The target, a putative transcriptional regulator from Hyphomicrobiales: MSRLRQILGRNLRLARNRLKLSQEVLAGESGVDRTYVSGIERGLRNPSVDLIEKLAGALGVTAADLITDPAPESLRRKPDEDAEAEASG

The starting binder, a nanobody (VHH): QVQLVESGGALVQPGGSLRLSCAASGFISSIATMRWYRQAPGKEREWVAGIIRSNGFTSYEDSVKGRFTISRDDARNTVYLQMNSLKPEDTAVYYCAATLFRGGFIENLYLYWGQGTQVTVSS

In silico complex, binder last:
Amino acid sequence: MSRLRQILGRNLRLARNRLKLSQEVLAGESGVDRTYVSGIERGLRNPSVDLIEKLAGALGVTAADLITDPAPESLRRKPDEDAEAEASG
Amino acid sequence: QVQLVESGGALVQPGGSLRLSCAASGFISSIATMRWYRQAPGKEREWVAGIIRSNGFTSYEDSVKGRFTISRDDARNTVYLQMNSLKPEDTAVYYCAATLFRGGFIENLYLYWGQGTQVTVSS
């Protein structure tokens, strides 16, 4: 499994979960099939750069953000002290 | 900090209509997207509708398609949810949510919530 597929899959799942979106909702907002979204998140697909841009647009990030390595904790920025969305739902 | 204020929730009869508003204020330059969610008593908060800022695409949860319409007024930093043909199962607290992204890493993606507005549909 390629390292970039692992990074993309992890980042896609993280972003989707932070926005409390199901794979089906993200797929609908991005114009792709849910099974393909699931495959990307598991690192089993090699999506085009155009598809990565569609996914990024739905999430409100850039394609570059989706393929960026995980942040070290020292580089993470909190927007405000009350900013973290409730993780459990 | 970002503040989201929902308004427009009310008690209506089945078949009625309501328009919800969500006004964003504060540090709004980092807002990437805005969406509506709802939470019925004893249930988890669920997504209802969304609008993508960059291309204007709208999407809806299946049970509200054809009845609800999301729209936005960028000049007022306000998102609306027009709700028609309301049913008792639409009864919930409706929340506006804003996605904030300050760039760099996905870990800097955050979801902010408004206080909610109560919609009750009963005869």
């Amino acid at each position: 499994m390629s390292r970039l597929r692992q990074i993309l899959g992890r980042n896609l799942r993280l972003a989707r979960n932070r926005l409390k979106l199901s794979q089906e909702v993200l797929a609908g907002e991005s114009g792709v099939d849910r099974t393909y979204v699931s495959g990307i998140e598991r690192g089993l697909r090699n999506p085009s750069v155009d598809l990565i841009e569609k996914l990024a647009g739905a999430l409100g990030v850039t394609a570059a953000d989706l393929i960026t390595d995980p942040a070290p904790e020292s580089l993470r920025r909190k927007p405000d002290e009350d900013a973290e969305a409730e993780a459990s739902g | 900090q970002v503040q989201l204020v929902e308004s427009g929730g009310a008690l209506v009869q089945p078949g009625g209509s309501l328009r919800l508003s969500c006004a964003a204020s504060g540090f709004i330059s980092s807002i990437a997207t805005m969406r509506w969610y709802r939470q019925a008593p004893g249930k988890e908060r669920e997504w209802v509708a969304g609008i993508i800022r960059s291309n204007g695409f709208t999407s809806y949860e299946d049970s509200v398609k054809g009845r609800f319409t999301i729209s936005r007024d960028d000049a007022r930093n306000t998102v609306y949810l027009q709700m028609n043909s309301l049913k008792p199962e639409d009864t919930a607290v409706y929340y506006c949510a804003a996605t904030l992204f300050r760039g760099g890493f996905i870990e800097n993606l955050y979801l902010y919530w408004g206080q909610g507005t109560q919609v009750t549909v009963s005869s």

Residues are numbered sequentially along each chain, not by an antibody scheme. The nanobody begins on a largely helical site. Its CDR3 covers a hydrophobic patch formed by target Leu14, Ala15, Leu19 and Val61 and extends to the target's charged C-terminal tail, while CDR1 and CDR2 meet target Glu29 and Ala58. All structures and binding effects here are computed, not measured in experiments.

Each step edits the template, meaning the best design so far.

## Step 1: T99E

With T99E in CDR3, predicted affinity is much lower. Binder Thr99 rests against target Leu19, and the glutamate variant has no reliable bound pose. A likely cause is the cost of stripping water from a charge beside a hydrophobic surface. Thr99 stays.

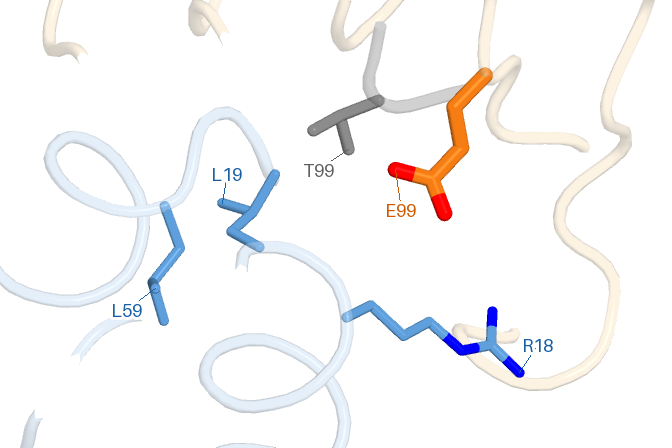
T99E is shown with the old side chain in gray, the new one in orange, and target Arg18, Leu19 and Leu59 in blue. Throughout, dashed lines are the polar contacts of just the one model drawn; the text goes by what most predictions agree on, which may be fewer bonds.

## Step 2: G103Y

G103Y in CDR3 leaves predicted affinity about the same. Binder Gly103 has no steady partner, and the tyrosine only grazes target Asp65. Nearby contacts rearrange, but the ring appears to find little surface to cover. The edit is not kept.

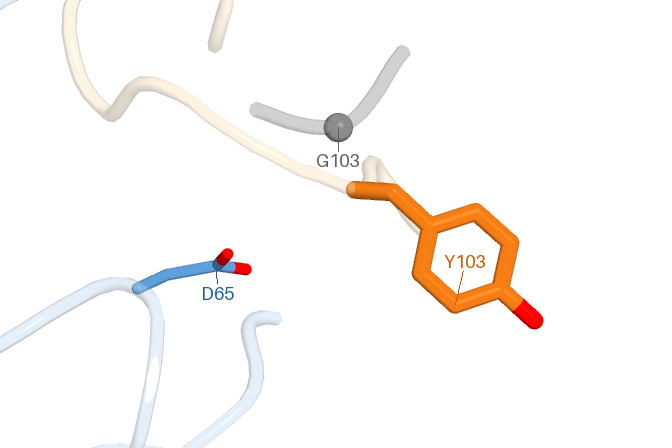
G103Y is shown beside target Asp65.

## Step 3: R35Y

The CDR1 variant R35Y is predicted to bind much more weakly. Binder Arg35 lies against target Leu21, forms a salt bridge with target Glu29 and hydrogen-bonds to the backbone of target Ala58. Tyrosine cannot supply that charge pairing, which may be why no dependable pose emerges. The template keeps Arg35.

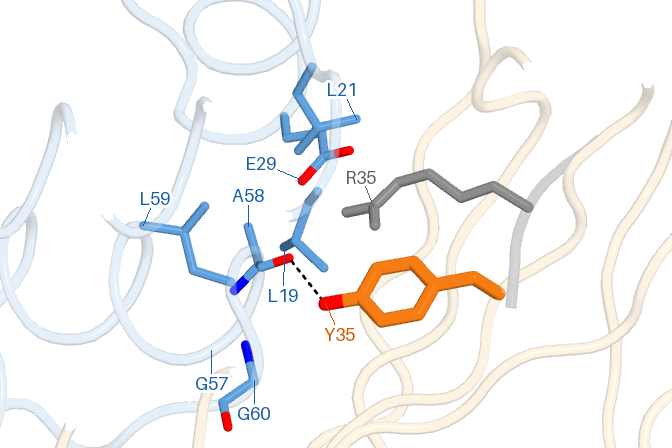
R35Y is shown among target residues including Leu21, Glu29 and Ala58.

## Step 4: G103R

G103R raises predicted affinity and enters the template. Where glycine had no steady contact, binder Arg103 brushes target Thr62 and Asp65. Binder Phe101 trades target Asp65 for Gly60 and Thr62, and binder Arg102 gains a backbone-to-backbone hydrogen bond with target Gly60, although binder Ala32 and Tyr37 lose contacts. Since tyrosine made no difference here, the benefit may come from positive charge near the aspartate or from how the loop settles.

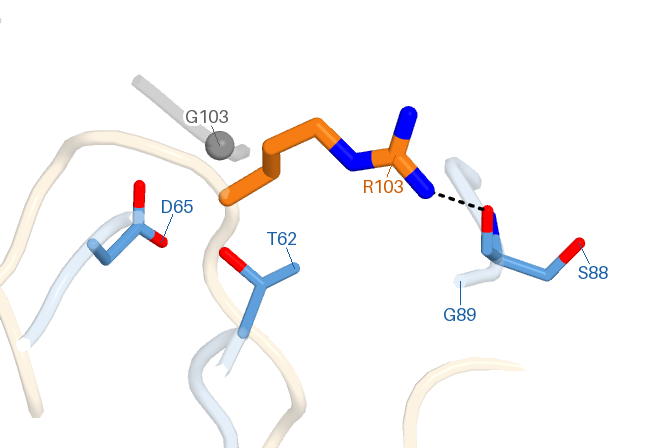
G103R is shown with target Thr62, Asp65, Ser88 and Gly89.

## Step 5: R102Y

Predicted affinity is essentially unchanged by R102Y, so the template stands. The tyrosine retains this CDR3 position's backbone hydrogen bond with target Gly60 and adds packing against target Val61, while binder Phe101 loses both partners. A bond between backbones can survive a very different side chain.

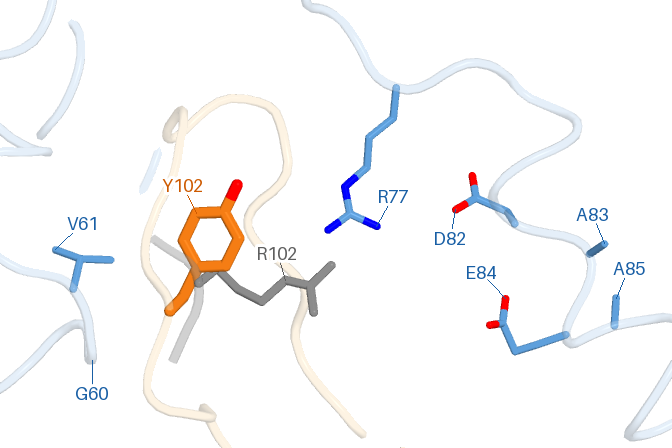
R102Y is shown with target Gly60, Val61 and tail residues including Glu84.

## Step 6: I106W

With I106W in CDR3, the nanobody is predicted to bind more tightly and becomes the template. Binder Ile106 touches target Asn11, Leu14, Ala15 and Asp65. Tryptophan keeps these and also reaches target Val61, Leu66, Pro72 and Glu73. Its broad ring plausibly shields more of the hydrophobic patch from water.

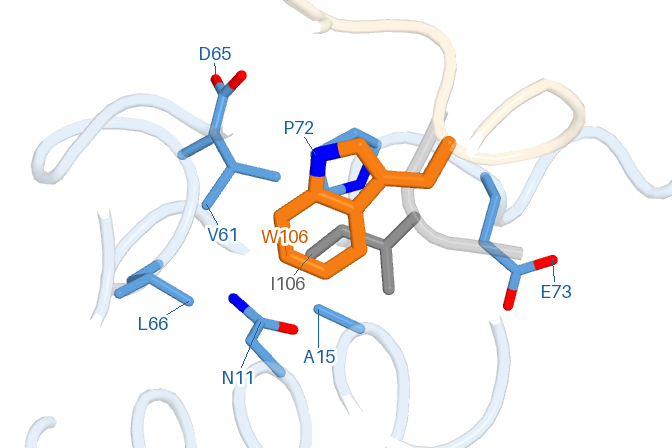
I106W is shown among target residues including Asn11, Val61, Leu66 and Pro72.

## Step 7: W106L, Y110K and L111Q

Together, W106L, Y110K and L111Q give higher predicted affinity, and all are carried forward. Binder Leu106 covers less than tryptophan, retaining target Asn11, Leu14 and Val61. Binder Lys110, like the tyrosine before it, only skims target Arg18 and Leu19. Binder Gln111 replaces a glancing contact with packing against target Leu19 and a hydrogen bond to its backbone. That bond is an attractive explanation, but no single edit can be credited.

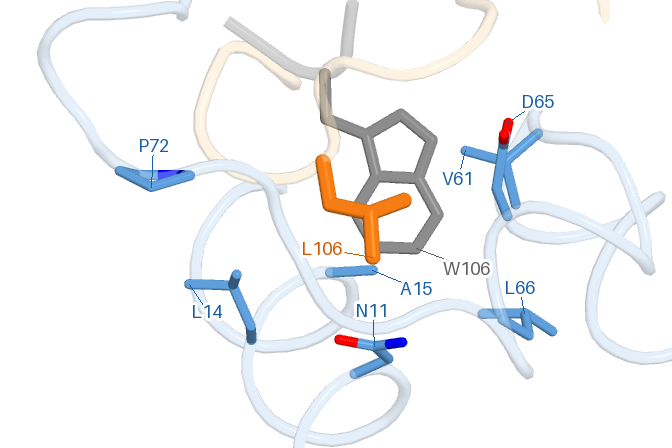
W106L is shown among target residues including Asn11, Leu14 and Val61.

## Step 8: F57Q, L106S and Q111L

Predicted affinity is lower with F57Q, L106S and Q111L, and none is kept. In CDR2, binder Gln57 makes only faint contact where phenylalanine lay against target Glu29. Binder Leu111 cannot make glutamine's hydrogen bond, and Ser106 leaves the hydrophobic patch, its backbone bonding to target Arg18. The pose shifts, bringing binder Phe105 onto target Asn11, Ala15 and Asp65. Any of the edits could contribute to the loss.

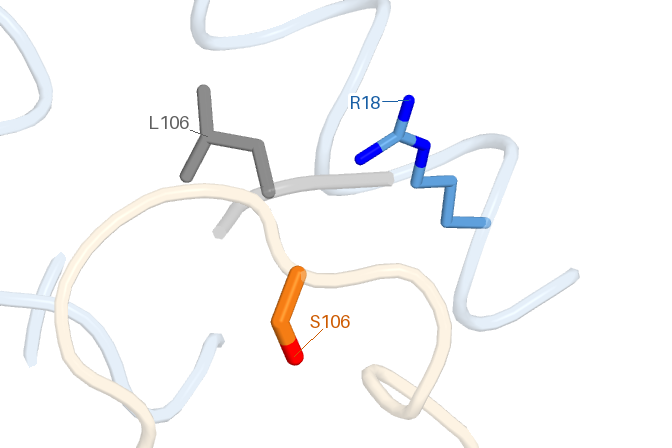
L106S is shown beside target Arg18, with the old binder laid onto the new pose.

## Step 9: L100S

L100S in CDR3 lowers predicted affinity sharply, so Leu100 stays. This leucine only grazes target Gly60, and serine has no steady partner, so direct contacts do not explain the drop. However, the pose moves, and binder Arg102 and Gly104 lose their backbone hydrogen bonds to target Gly60 and Asp65. The leucine may support the loop's shape.

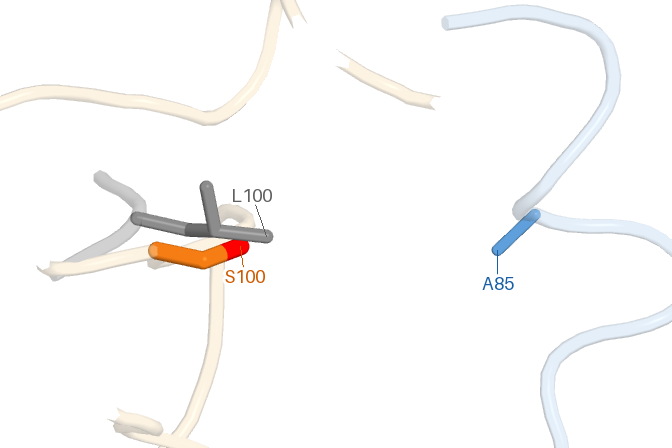
L100S is shown with target Ala85.

## Step 10: K110Q

K110Q makes no appreciable difference to predicted affinity and is set aside. Lysine and glutamine both sit at the fringe of target Arg18 and Leu19, suggesting that the charge at this CDR3 position matters little.

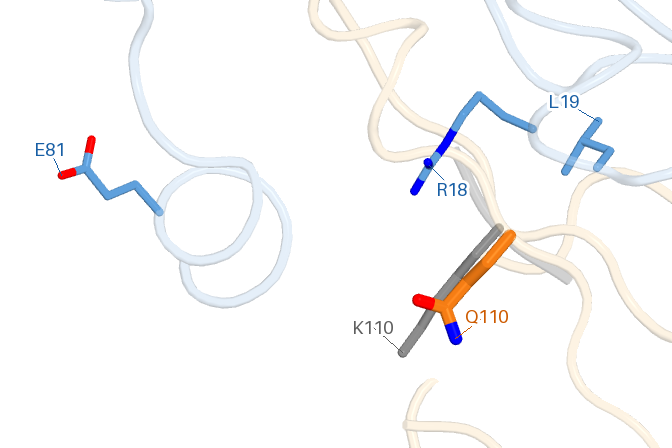
K110Q is shown with target Arg18, Leu19 and Glu81.

## Step 11: T33V

The CDR1 variant T33V is predicted to bind more tightly and becomes the template. Binder Thr33 hydrogen-bonds to the backbone of target Gly57 and Ala58, whereas valine simply packs against that alanine. Elsewhere, binder Trp47 and Tyr112 gain hydrogen bonds to target Glu29 and Glu84 respectively, and binder Phe101 reaches target Ser88. A buried hydroxyl must give up its bonds to water, so a methyl group of similar size may be the better bargain here.

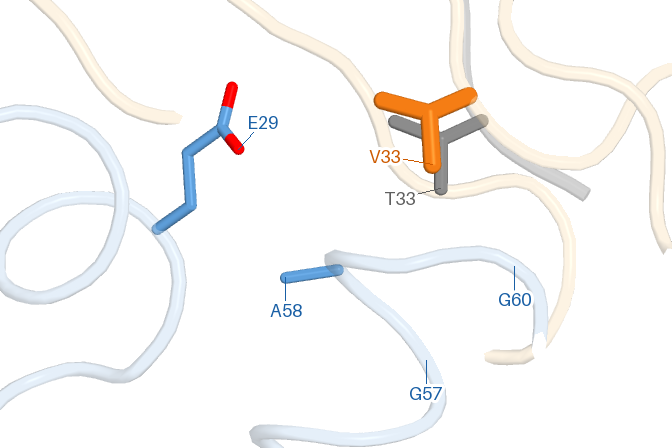
T33V is shown with target Glu29, Gly57, Ala58 and Gly60.

## Step 12: L106Q

With L106Q, predicted affinity holds roughly level, and the template keeps leucine. Glutamine gives up the packing against target Asn11, Leu14 and Val61, and its backbone bonds to target Arg18. As in step 8, the pose shifts and binder Phe105 moves onto target Asn11 and Ala15, perhaps compensating for the missing leucine.

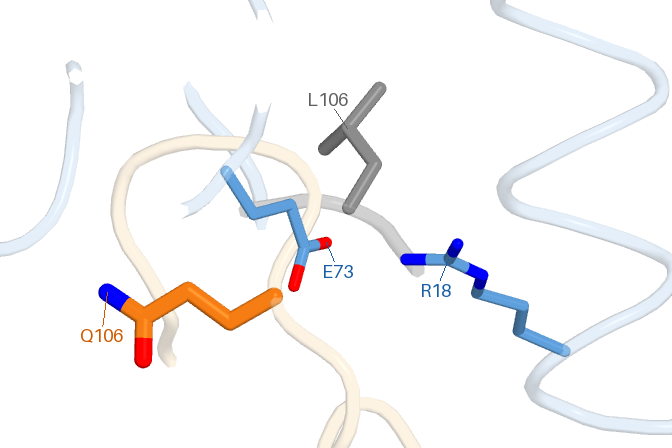
L106Q is shown with target Arg18 and Glu73, the old binder laid onto the new pose.

## Step 13: R102N

The R102N variant is predicted to bind about as tightly as the template and is not adopted. Asparagine loses arginine's contact with target Glu84, and binder Glu107 loses its salt bridge to target Arg76. The backbone bond to target Gly60 persists, again suggesting that the main chain matters most at this position.

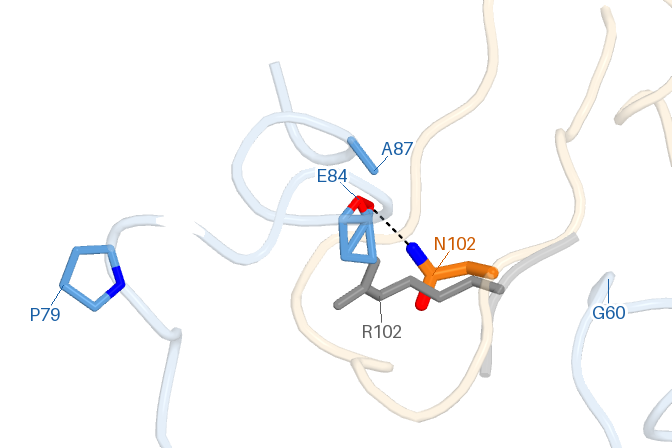
R102N is shown with target Gly60, Pro79, Glu84 and Ala87.

## Step 14: F105E

F105E leaves predicted affinity about where it was, and the template is unchanged. Binder Phe105 lies against target Arg76, Arg77 and Pro79. Glutamate finds no lasting partner, even among those arginines, so the ring's contact with the tail seems dispensable.

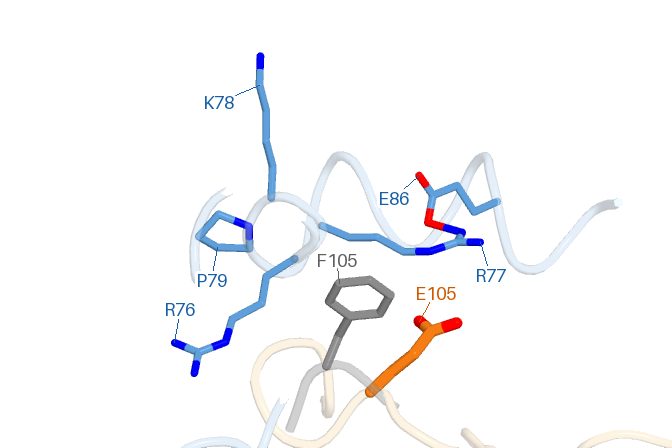
F105E is shown with target Arg76, Arg77, Lys78, Pro79 and Glu86.

## Step 15: F105N

F105N has little effect on predicted affinity and is not kept. Asparagine also lets go of target Arg76, Arg77 and Pro79. The tail may be flexible enough that packing against it earns little.

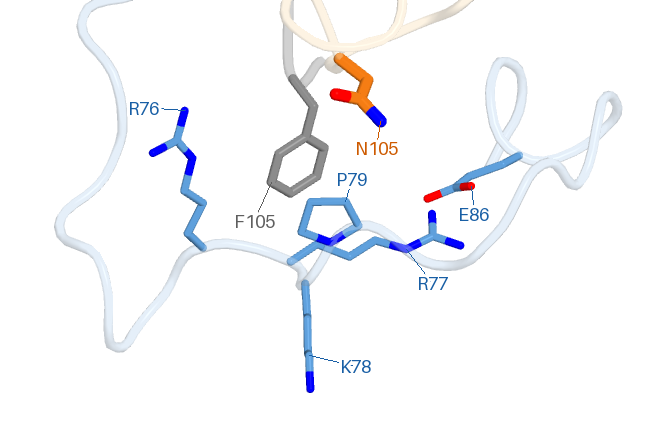
F105N is shown with target Arg76, Arg77, Lys78, Pro79 and Glu86.

## Step 16: I52D

With I52D in CDR2, predicted affinity is much lower. Binder Ile52 fits against target Glu29, Gly57 and Ala58, while aspartate only just reaches the latter two. Lost packing and repulsion from the target's glutamate probably both contribute. Ile52 stays.

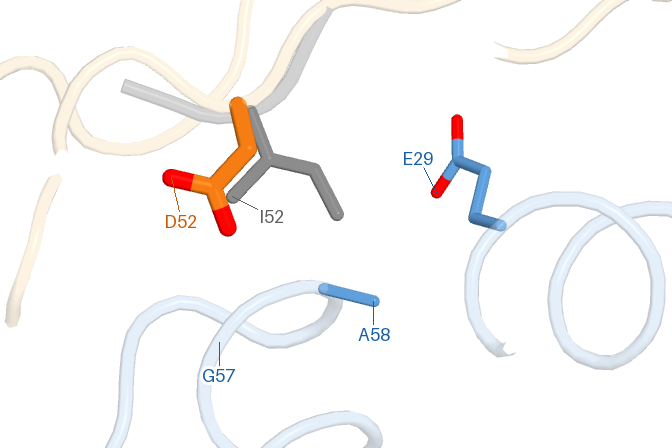
I52D is shown with target Glu29, Gly57 and Ala58.

## Step 17: R35S, S59D and R103K

The combination of R35S, S59D and R103K is predicted to bind far more weakly and is discarded. No trustworthy pose is found. Binder Ser35 cannot form the salt bridge to target Glu29, and binder Asp59 puts a like charge where serine touched that glutamate. Binder Lys103 preserves the charge at a lightly contacting position. Step 3 makes the loss of Arg35 a suspect, but the edits are not separated.

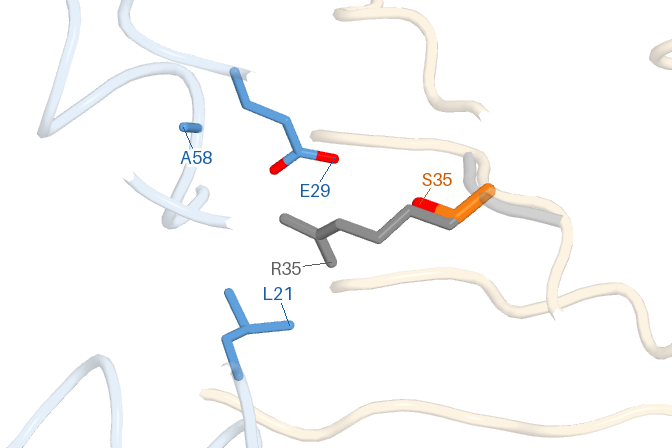
R35S is shown with target Leu21, Glu29 and Ala58, the variant laid onto the earlier design's pose.

## Step 18: I52Y, S59K and R102I

I52Y, S59K and R102I together give much lower predicted affinity, and the template stands. Binder Tyr52 hydrogen-bonds to target Glu29 but loses target Gly57. Binder Lys59 still touches the glutamate, though binder Phe57 no longer does. Binder Ile102 keeps the backbone bond to target Gly60 and loses target Glu84. These modest changes do not readily explain so large a drop, although crowding by the larger CDR2 side chains is possible.

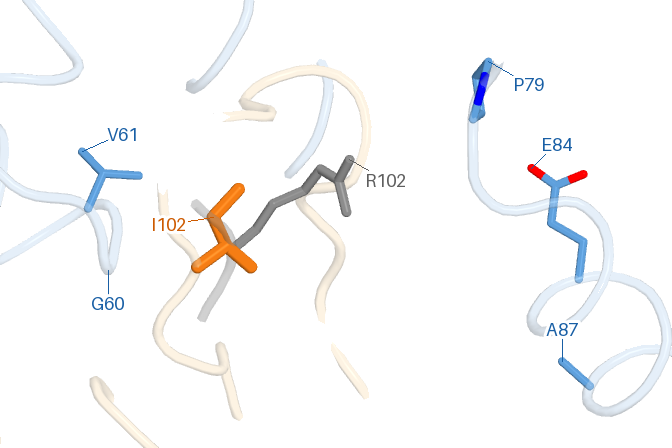
R102I is shown with target Gly60, Val61, Pro79, Glu84 and Ala87.

## The resulting design

The best design is the template from step 11. It carries T33V, G103R, I106L, Y110K and L111Q, and is predicted to bind much more tightly than the starting nanobody, with a confidently modelled interface.

Its sequence: QVQLVESGGALVQPGGSLRLSCAASGFISSIAVMRWYRQAPGKEREWVAGIIRSNGFTSYEDSVKGRFTISRDDARNTVYLQMNSLKPEDTAVYYCAATLFRRGFLENLKQYWGQGTQVTVSS

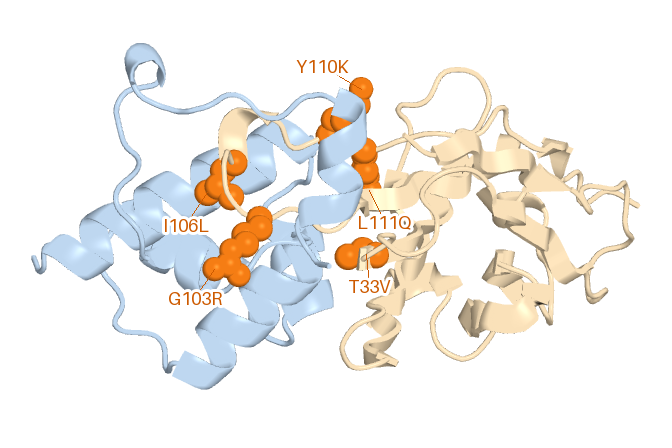
The final complex is shown with the target in pale blue, the binder in pale orange, and side chains that differ from the start as orange spheres.

## What this target wants

Around target Glu29 and Ala58, the predictions favor arginine at binder position 35, accompanied by compact hydrophobic side chains such as Val33 and Ile52. Beside target Leu19, they favor the small, uncharged binder Thr99. Binder Gln111 bonds to the target backbone there, though its benefit is never isolated.

In the rest of CDR3, they favor Leu100 and Arg103, with the loop's backbone placed to bond to target Gly60 and Asp65. Binder Phe101, Leu106 and Leu109 cover the patch around target Val61. Tryptophan also suits binder position 106, and glutamine is tolerated with a shift in pose. Binder positions 102, 105 and 110 accept varied side chains.

The predictions argue against acidic residues at binder positions 52 and 99, replacing Arg35, or shrinking Leu100 to serine. Enlarging binder positions 52 and 59 together also looks unfavorable, on less direct evidence.